Q: What is the target, and where does the binder sit?

A: It is the enzyme 2-hydroxy-3-oxopropionate reductase, and the site is a mostly helical surface with neighbouring loops. All structures and binding effects here are computer predictions, not laboratory measurements.

Q: The target sequence is: MTEGPVGVVGLGLTGTAISERLLQRGYAVRVWNRTPSKAEPLIERGAEWSDDPGASCERVVISLFSSDAVAEIVARMNATLRPGQYLIDTTTGVPEHSVSMGQRLAARGVNYLDAPISGSSEQIRQGEAVVMVGGEKAAFEACADLWPVLGKRVFHTGRCGSAAKMKLVTNLVLGLNRAALAEGLAFAELIGVDPAEALNVLKDSPASSRTMDTKGHKMITGDYSVQAKLSQHLKDVCMMLEAAKSAGRPLPLTDTHRQLLERAVAAGLGEMDNSSIVEVLRGTTAE

The starting minibinder, our first parent sequence, is: SPDEGLTSEQKLKKHWPAFSEHLIEIVGMTKQRIADLYRDDPDFFFWVLERWVVRYNNGTLEPLD

Computed backbone of the complex, before any changes:
């Protein structure tokens, strides 16, 4: 690796996994997080703390909770960003915010790429994630070394914002697959079928999905240790519904899913793994 | 809403103590960097303010990490 250091801003589950993956692949990594103690394990593995990765890194990966958080971090770096840099935003964000951010940064010669990642933090560490990238072709190509580090497959989806849109599409289907599995297992319990046996049959049937491999066991055992927070998926589902409303079309399955997720959050499951939605389906309530 | 009818400048005047505290304590900006943002990119500064005001008024401010 002959490139300069790569900055990583935001050290939640995804940002930490990205940083570990980059370190494993021999990159010099400079990290920042609002809670500095979150950086300590990465520093022990060879990362360097930076108060402002935008000041010293030509390429800065951003991994935050929301598009609003991304805007605040870009505001924080505003004085030190300079022409020729790349901001690679892996946050699952609002597509319109990505377009606006890309235009603002382009006006000052800074490249912005919306690069959401499909995969858990564990899948990122294993190099099994999928990366979708929106932005100028030249900027995408200038970061060609990074995409295989971040994932097994990479798709350049088009202009800035296009990857954020594609992420909503893939995340919609993924979330419905998870909800369908949860209801199927709850239904098995209801009618006297062993849910572990049901899961095995489902995995070998035409109903099979990757979600059964990643979430089925967690639902069976009640192990809701976080791979991806349920509250984060609710936020994503709200973004899907807003996008559909703006385009004049309803998403009836997704709207039902939103209602289930809202009940899960009200029941205290928001900070648990999103597989915990099965608890709402087990606790049958009138709708 | 509590800010209905206010211009962006009026919202800034009204909310400056809480907004500046957020930028300093939560986002981690220095006072100099806040001043630089306002001077060098006022449209972006006000865009950030407007989004913050919505979240502040709704009680939905989120942590950055």
């Amino acid at each position: 690796m002959t490139e300069g250091p790569v900055g990583v801003v935001g050290l939640g589950l995804t940002g930490t996994a990205i940083s570990e993956r980059l370190l494993q692949r021999g990159y010099a990594v400079r990290v920042w997080n609002r809670t500095p103690s979150k950086a300590e394990p990465l520093i022990e593995r060879g990362a360097e703390w930076s108060d402002d990765p935008g000041a010293s890194c030509e390429r800065v990966v951003i991994s935050l909770f929301s598009s609003d958080a991304v805007a605040e971090i870009v505001a924080r770096m505003n004085a030190t960003l300079r022409p020729g840099q790349y901001l690679i935003d892996t946050t699952t964000g609002v597509p319109e915010h990505s377009v606006s951010m890309g235009q603002r940064l382009a006006a000052r010669g800074v490249n912005y790429l919306d690069a959401p990642i499909s995969g858990s933090s564990e899948q990122i560490r294993q190099g099994e994630a999928v990366v979708m990238v929106g932005g100028e072709k030249a900027a995408f190509e200038a970061c060609a070394d990074l995409w295989p580090v971040l994932g097994k497959r990479v798709f350049h989806t088009g202009r800035c914002g296009s990857a954020a849109k594609m992420k909503l599409v893939t995340n919609l289907v993924l979330g419905l697959n998870r909800a369908a599995l949860a209801e199927g297992l709850a239904f098995a319990e209801l009618i006297g079928v062993d849910p572990a046996e049901a899961l095995n049959v489902l995995k070998d049937s035409p109903a099979s999905s990757r979600t059964m491999d990643t979430k089925g066991h967690k639902m069976i055992t009640g192990d809701y240790s976080v791979q991806a927070k349920l509250s984060q998926h609710l936020k994503d589902v709200c973004m899907m519904l807003e996008a559909a409303k703006s385009a004049g079309r309803p998403l009836p399955l997704t709207d039902t899913h939103r209602q289930l997720l809202e009940r899960a959050v009200a029941a205290g499951l928001g900070e648990m793994d999103n597989s915990s939605i099965v608890e709402v389906l087990r606790g049958t309530t009138a709708e | 809403s509590p800010d209905e009818g206010l211009t962006s400048e009026q919202k800034l005047k009204k909310h400056w103590p809480a907004f500046s505290e957020h930028l300093i304590e939560i986002v981690g900006m220095t006072k100099q960097r806040i001043a630089d943002l306002y001077r060098d990119d006022p449209d972006f500064f006000f865009w950030v303010l407007e989004r913050w005001v919505v979240r502040y008024n709704n009680g939905t401010l989120e942590p950055l990490d």

In the first trial, Phe44Ser changes a residue in the binder's third helix that rests against the target's Val74, Ala75, Met101 and Arg104. Does it bring about stronger predicted binding?

A: No, predicted binding weakens greatly, and the binder has no reliable placement. Serine is small and polar, so it probably cannot cover this largely nonpolar patch as the aromatic ring does.

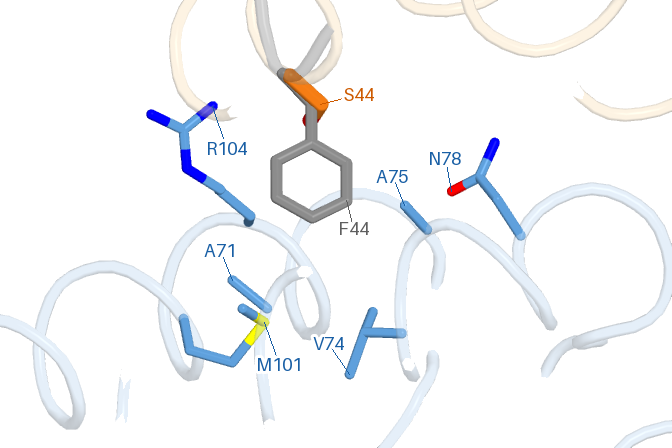
Phe44Ser overlaid on the parent pose near target Val74, Ala75, Met101 and Arg104, with the old side chain gray, the new one orange and target residues blue. Here and below, any dashes link polar atoms that lie close in one sampled model; only those that persist from model to model count as bonds in the text.

Q: Next come Leu37Phe, Phe44Pro and Arg51Lys. Leu37 touches target Ala75 and Asn78, Phe44 covers that same patch, and Arg51 forms a salt bridge with target Asp68. Can these edits be regarded as beneficial?

A: No, they are predicted to be highly detrimental, leaving the pose uncertain. Losing the Phe44 ring again is a plausible cause, though the other edits may contribute.

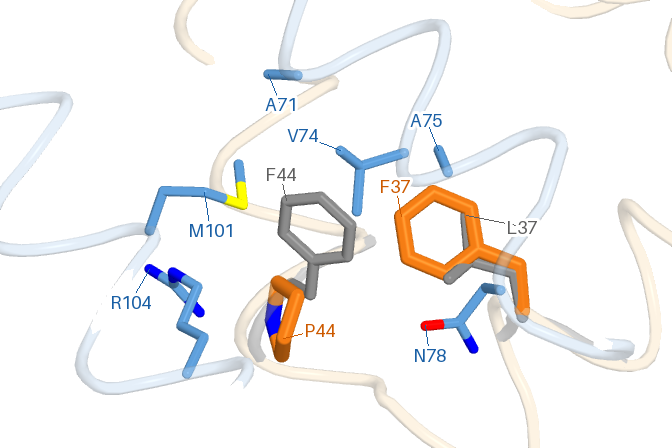
Phe44Pro and Leu37Phe overlaid on the parent pose near target Val74, Ala75, Asn78 and Met101.

Q: Now Leu37Ile, Glu62Ile and Asp65Glu. Besides Leu37, these alter the binder's tail, where Glu62 touches target Phe65 and Asp65 hydrogen-bonds to target Asn33 and Thr35. Where does this variant land relative to the parent sequence?

A: Far below it in the predictions. Without a dependable pose, there are no contacts to show which edit is responsible.

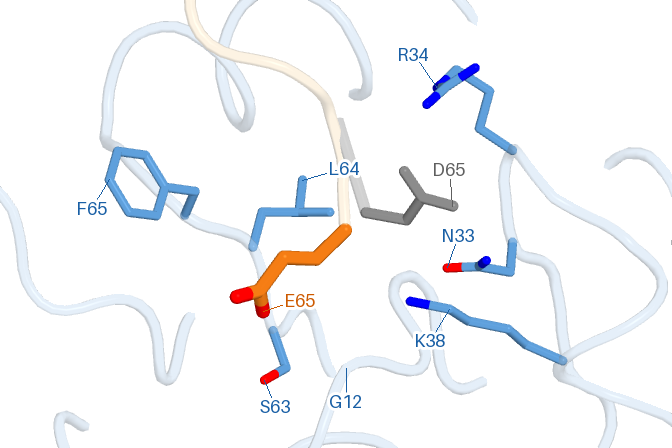
Asp65Glu with target Asn33, Arg34 and Lys38.

Q: Take Asp41Arg, Arg51Tyr and Glu62Val. The binder's Asp41 only grazes target Asn78, while Arg51 pairs with target Asp68 and Glu62 meets target Phe65. Do these edits weaken binding?

A: Yes, severely, according to the prediction, which settles on no clear pose. Each edit makes the binder's surface less acidic or less polar, but their effects cannot be separated.

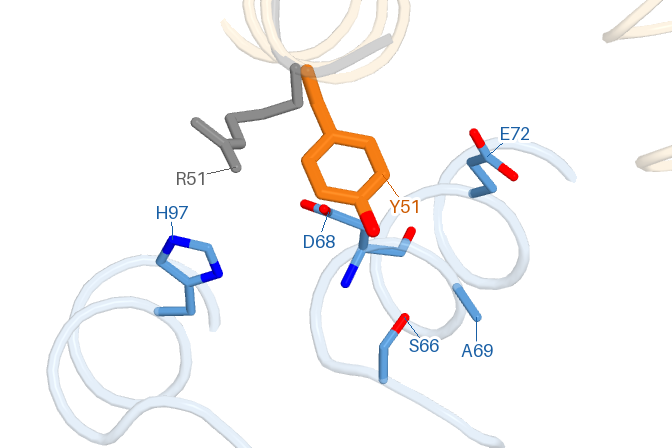
Arg51Tyr overlaid on the parent pose near target Asp68, Glu72 and His97.

Q: Arg33, in the binder's second helix, forms a salt bridge with target Asp52 and hydrogen-bonds to the backbone of target Arg76. Summarise the consequence of Arg33Val together with Arg51Thr, at the position paired with target Asp68.

A: Predicted binding is essentially unaltered, so the parent sequence stays. Val33 just brushes target Arg76, and Thr51 scarcely reaches target Asp68 and His97. Binder Asp41 gains a salt bridge with target Arg104, while Leu37 leaves target Ala75. The arginines' salt bridges seem dispensable, or their loss is offset.

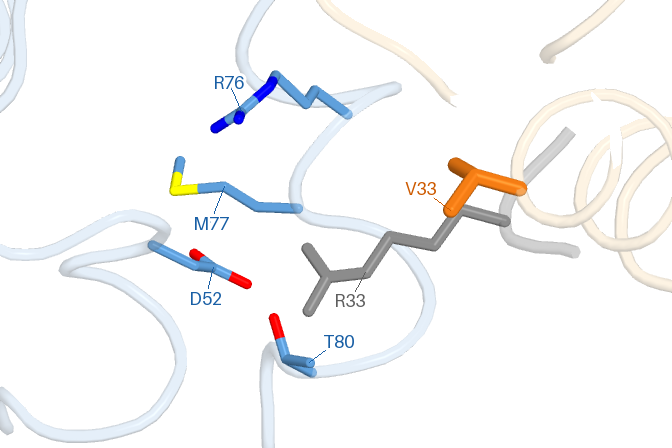
Arg33Val with target Asp52 and Arg76.

Q: Does Arg33Thr alone, replacing that same partner of target Asp52 and Arg76, bring about stronger binding?

A: Yes, stronger binding is predicted, and this becomes the parent sequence. Thr33 makes no lasting contact with the target, so the contacts do not explain the gain.

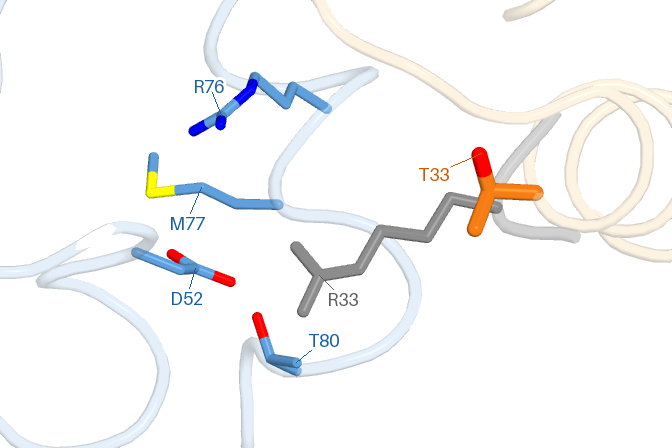
Arg33Thr with target Asp52 and Arg76.

Q: Then Thr33Gln, Leu64Ile and Asp65Glu. Thr33 stays clear of the target, binder Leu64 touches target Arg34, Ala69 and Glu72, and Asp65 bonds to target Asn33, Thr35 and Arg34. Can this combination be regarded as beneficial?

A: Yes, it is predicted to help, and all three edits carry forward. Gln33 hydrogen-bonds to the backbone of target Arg76, and Ile64 nestles against target Ala69 and Ile73. Glu65 keeps the bond to target Thr35 and forms a salt bridge with target Lys38, perhaps through its longer reach. No single edit can take the credit.

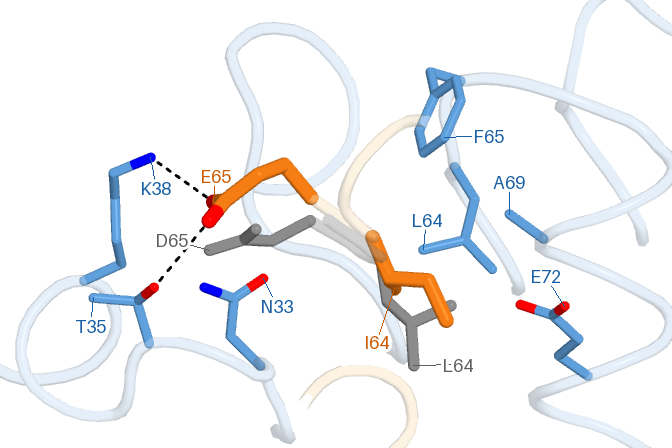
Asp65Glu and Leu64Ile with target Thr35, Lys38, Ala69 and Glu72.

Q: His22, in the binder's first helix, hydrogen-bonds to target Glu72, and Glu65 holds target Thr35 and Lys38. Where does a variant with His22Thr and Glu65Met land?

A: Far below the parent sequence, as modelled. Thr22 loses touch with the target, and Met65 lies against the target's Leu64 instead. Threonine is probably too short to reach Glu72, and methionine has no charge to pair with Lys38. Either loss could matter.

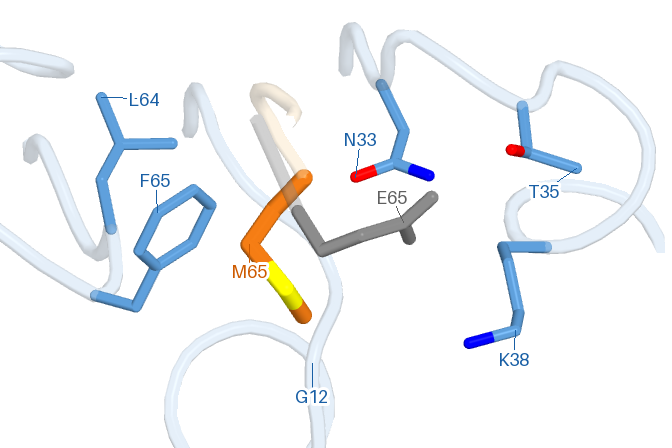
Glu65Met with target Thr35, Lys38 and Leu64.

Q: Met29, in a binder loop, touches target Arg76, and Arg51 contacts target Asp68 and His97. Do Met29Phe and Arg51Leu weaken binding?

A: No, they strengthen predicted binding, and both join the parent sequence. Phe29 spans target Ala75 and Arg76, while Leu51 keeps only target His97. Binder Asp43 gains a backbone hydrogen bond with target Arg104 and Phe44 reaches target Asn78, though Gly28 loses its bond to target Arg76. Improved nonpolar packing may outweigh the lost salt bridge.

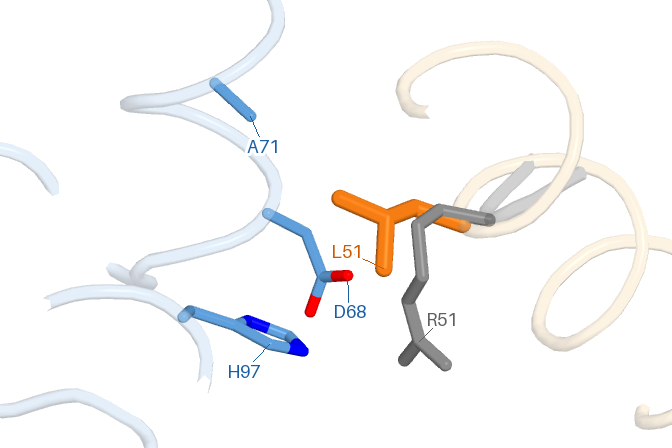
Arg51Leu with target Asp68, Ala71 and His97.

Q: The binder's Gly28 now only skims target Arg76. Summarise the binding consequence of Gly28Gln.

A: Greatly reduced predicted binding, with no trustworthy pose. Glycine allows backbone shapes that other residues resist, and this loop may need one.

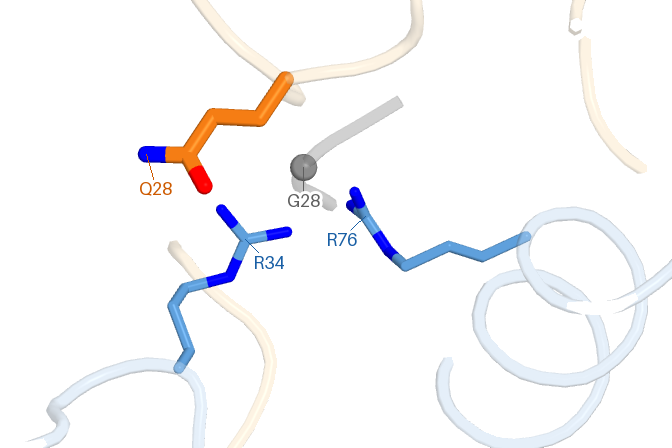
Gly28Gln with target Arg34 and Arg76.

Q: Does Gly28Tyr, at that same spot beside target Arg76, bring about stronger binding?

A: No, predicted binding weakens sharply, and the placement is again uncertain. Since an amide and an aromatic ring both fare badly, the likely problem is loop shape or lack of room.

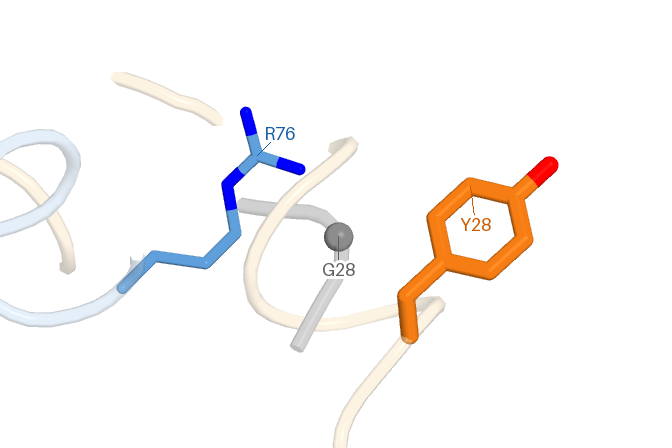
Gly28Tyr overlaid on the parent pose near target Arg76.

Q: Binder Phe29 lies across target Ala75 and Arg76. Can Phe29Glu be regarded as beneficial?

A: No, it is predicted to be very detrimental, and no convincing pose emerges. Glutamate could in principle pair with arginine, but methionine and phenylalanine both suit this spot, suggesting that it needs nonpolar bulk.

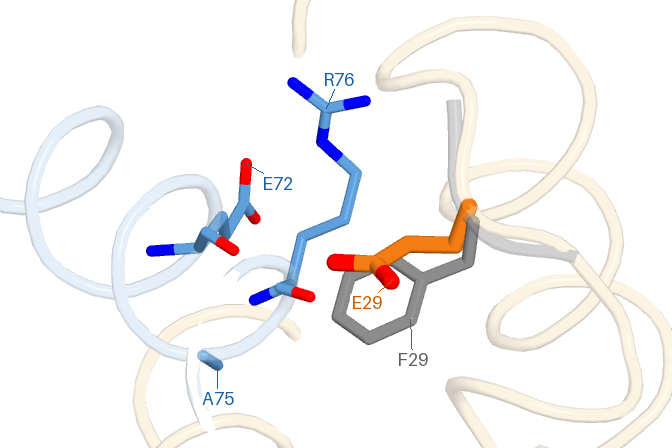
Phe29Glu overlaid on the parent pose near target Glu72, Ala75 and Arg76.

Q: Binder Leu51 leans on target His97. Where does Leu51Lys land relative to the parent sequence?

A: Below it in predicted binding. Lys51 forms a salt bridge with target Asp68 and touches target Ala71 and His97, but binder Asp43 loses its bond with target Arg104 and Ile64 slips off target Ile73. An exposed salt bridge competes with water, and this one apparently does not repay those losses.

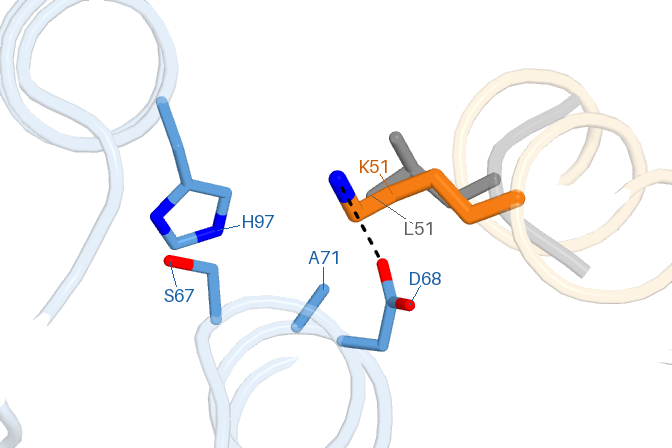
Leu51Lys with target Asp68, Ala71 and His97.

Q: Consider Leu37Ile, Asp41Ser and Pro63Ala. Leu37 touches target Asn78, Asp41 grazes it, and Pro63 brushes target Phe65. Do they weaken binding?

A: Yes, predicted binding drops steeply. Ile37 adds target Ala75, Ser41 hydrogen-bonds to target Asn78, and Ala63 stays peripheral. Binder Val48 meets target Ala71 and Glu72, while Phe44 leaves target Asn78 and Ile64 leaves target Arg34. These exchanges do not clearly explain such a fall.

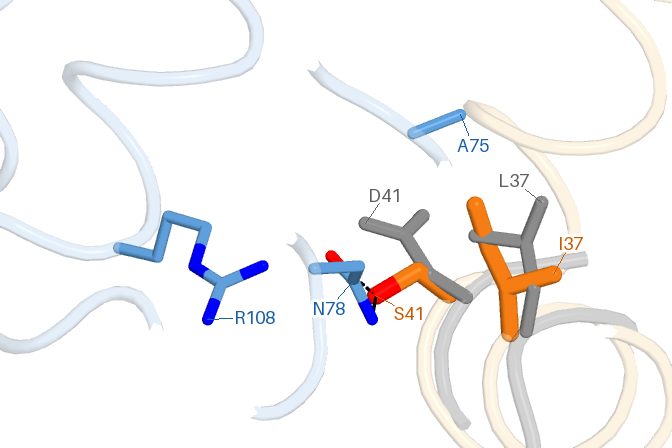
Leu37Ile and Asp41Ser with target Ala75 and Asn78.

Q: Binder Glu25 and Gly28 lightly touch target Arg34 and Arg76 respectively, and Arg55 forms salt bridges with target Asp68 and Glu72. Summarise the consequence of Glu25His, Gly28Ser and Arg55Gln.

A: Much reduced predicted binding, without a credible pose. Replacing Gly28 may be enough, given the earlier trials, though neutral glutamine also cannot keep Arg55's salt bridges.

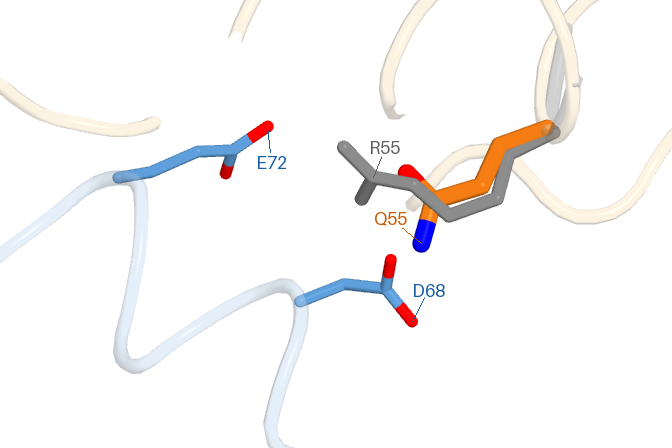
Arg55Gln overlaid on the parent pose near target Asp68 and Glu72.

Q: Which design comes out best overall?

A: The one carrying Met29Phe, Arg33Gln, Arg51Leu, Leu64Ile and Asp65Glu. It is predicted to bind far better than the start, with a confidently modelled interface.

Its sequence is: SPDEGLTSEQKLKKHWPAFSEHLIEIVGFTKQQIADLYRDDPDFFFWVLELWVVRYNNGTLEPIE

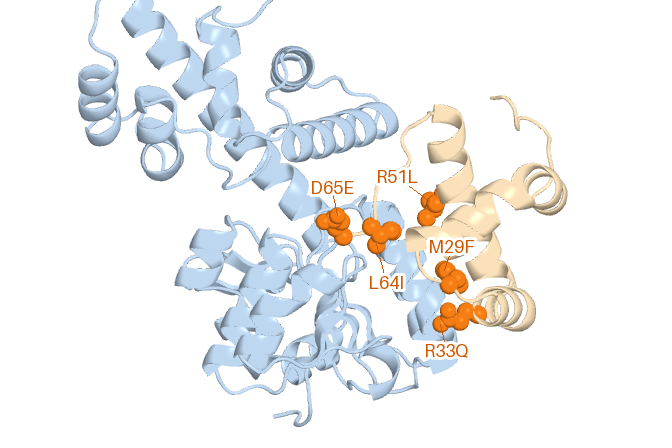
The final complex, with the target pale blue, the binder pale orange and side chains that differ from the start as orange spheres.

Q: What does this target want from a binder?

A: The predictions favor a nonpolar centre: Phe44 over target Val74, Ala75 and Met101, Phe29 against target Ala75 and Arg76, and leucine rather than lysine at 51 beside target His97. Trp47, never edited, also covers target His97 and Arg104.

Around that centre, the favored design matches polar partners. His22 meets target Glu72, Arg55 pairs with target Asp68 and Glu72, and the tail's Glu62 and Glu65 pair with target Lys235 and Lys38, while Ile64 rests on target Ala69 and Ile73. These positions change only in combinations, so their individual importance is less certain.

The predictions argue against replacing Gly28, putting serine at 44 or glutamate at 29, and assuming that a salt bridge, as at binder positions 33 and 51, must help.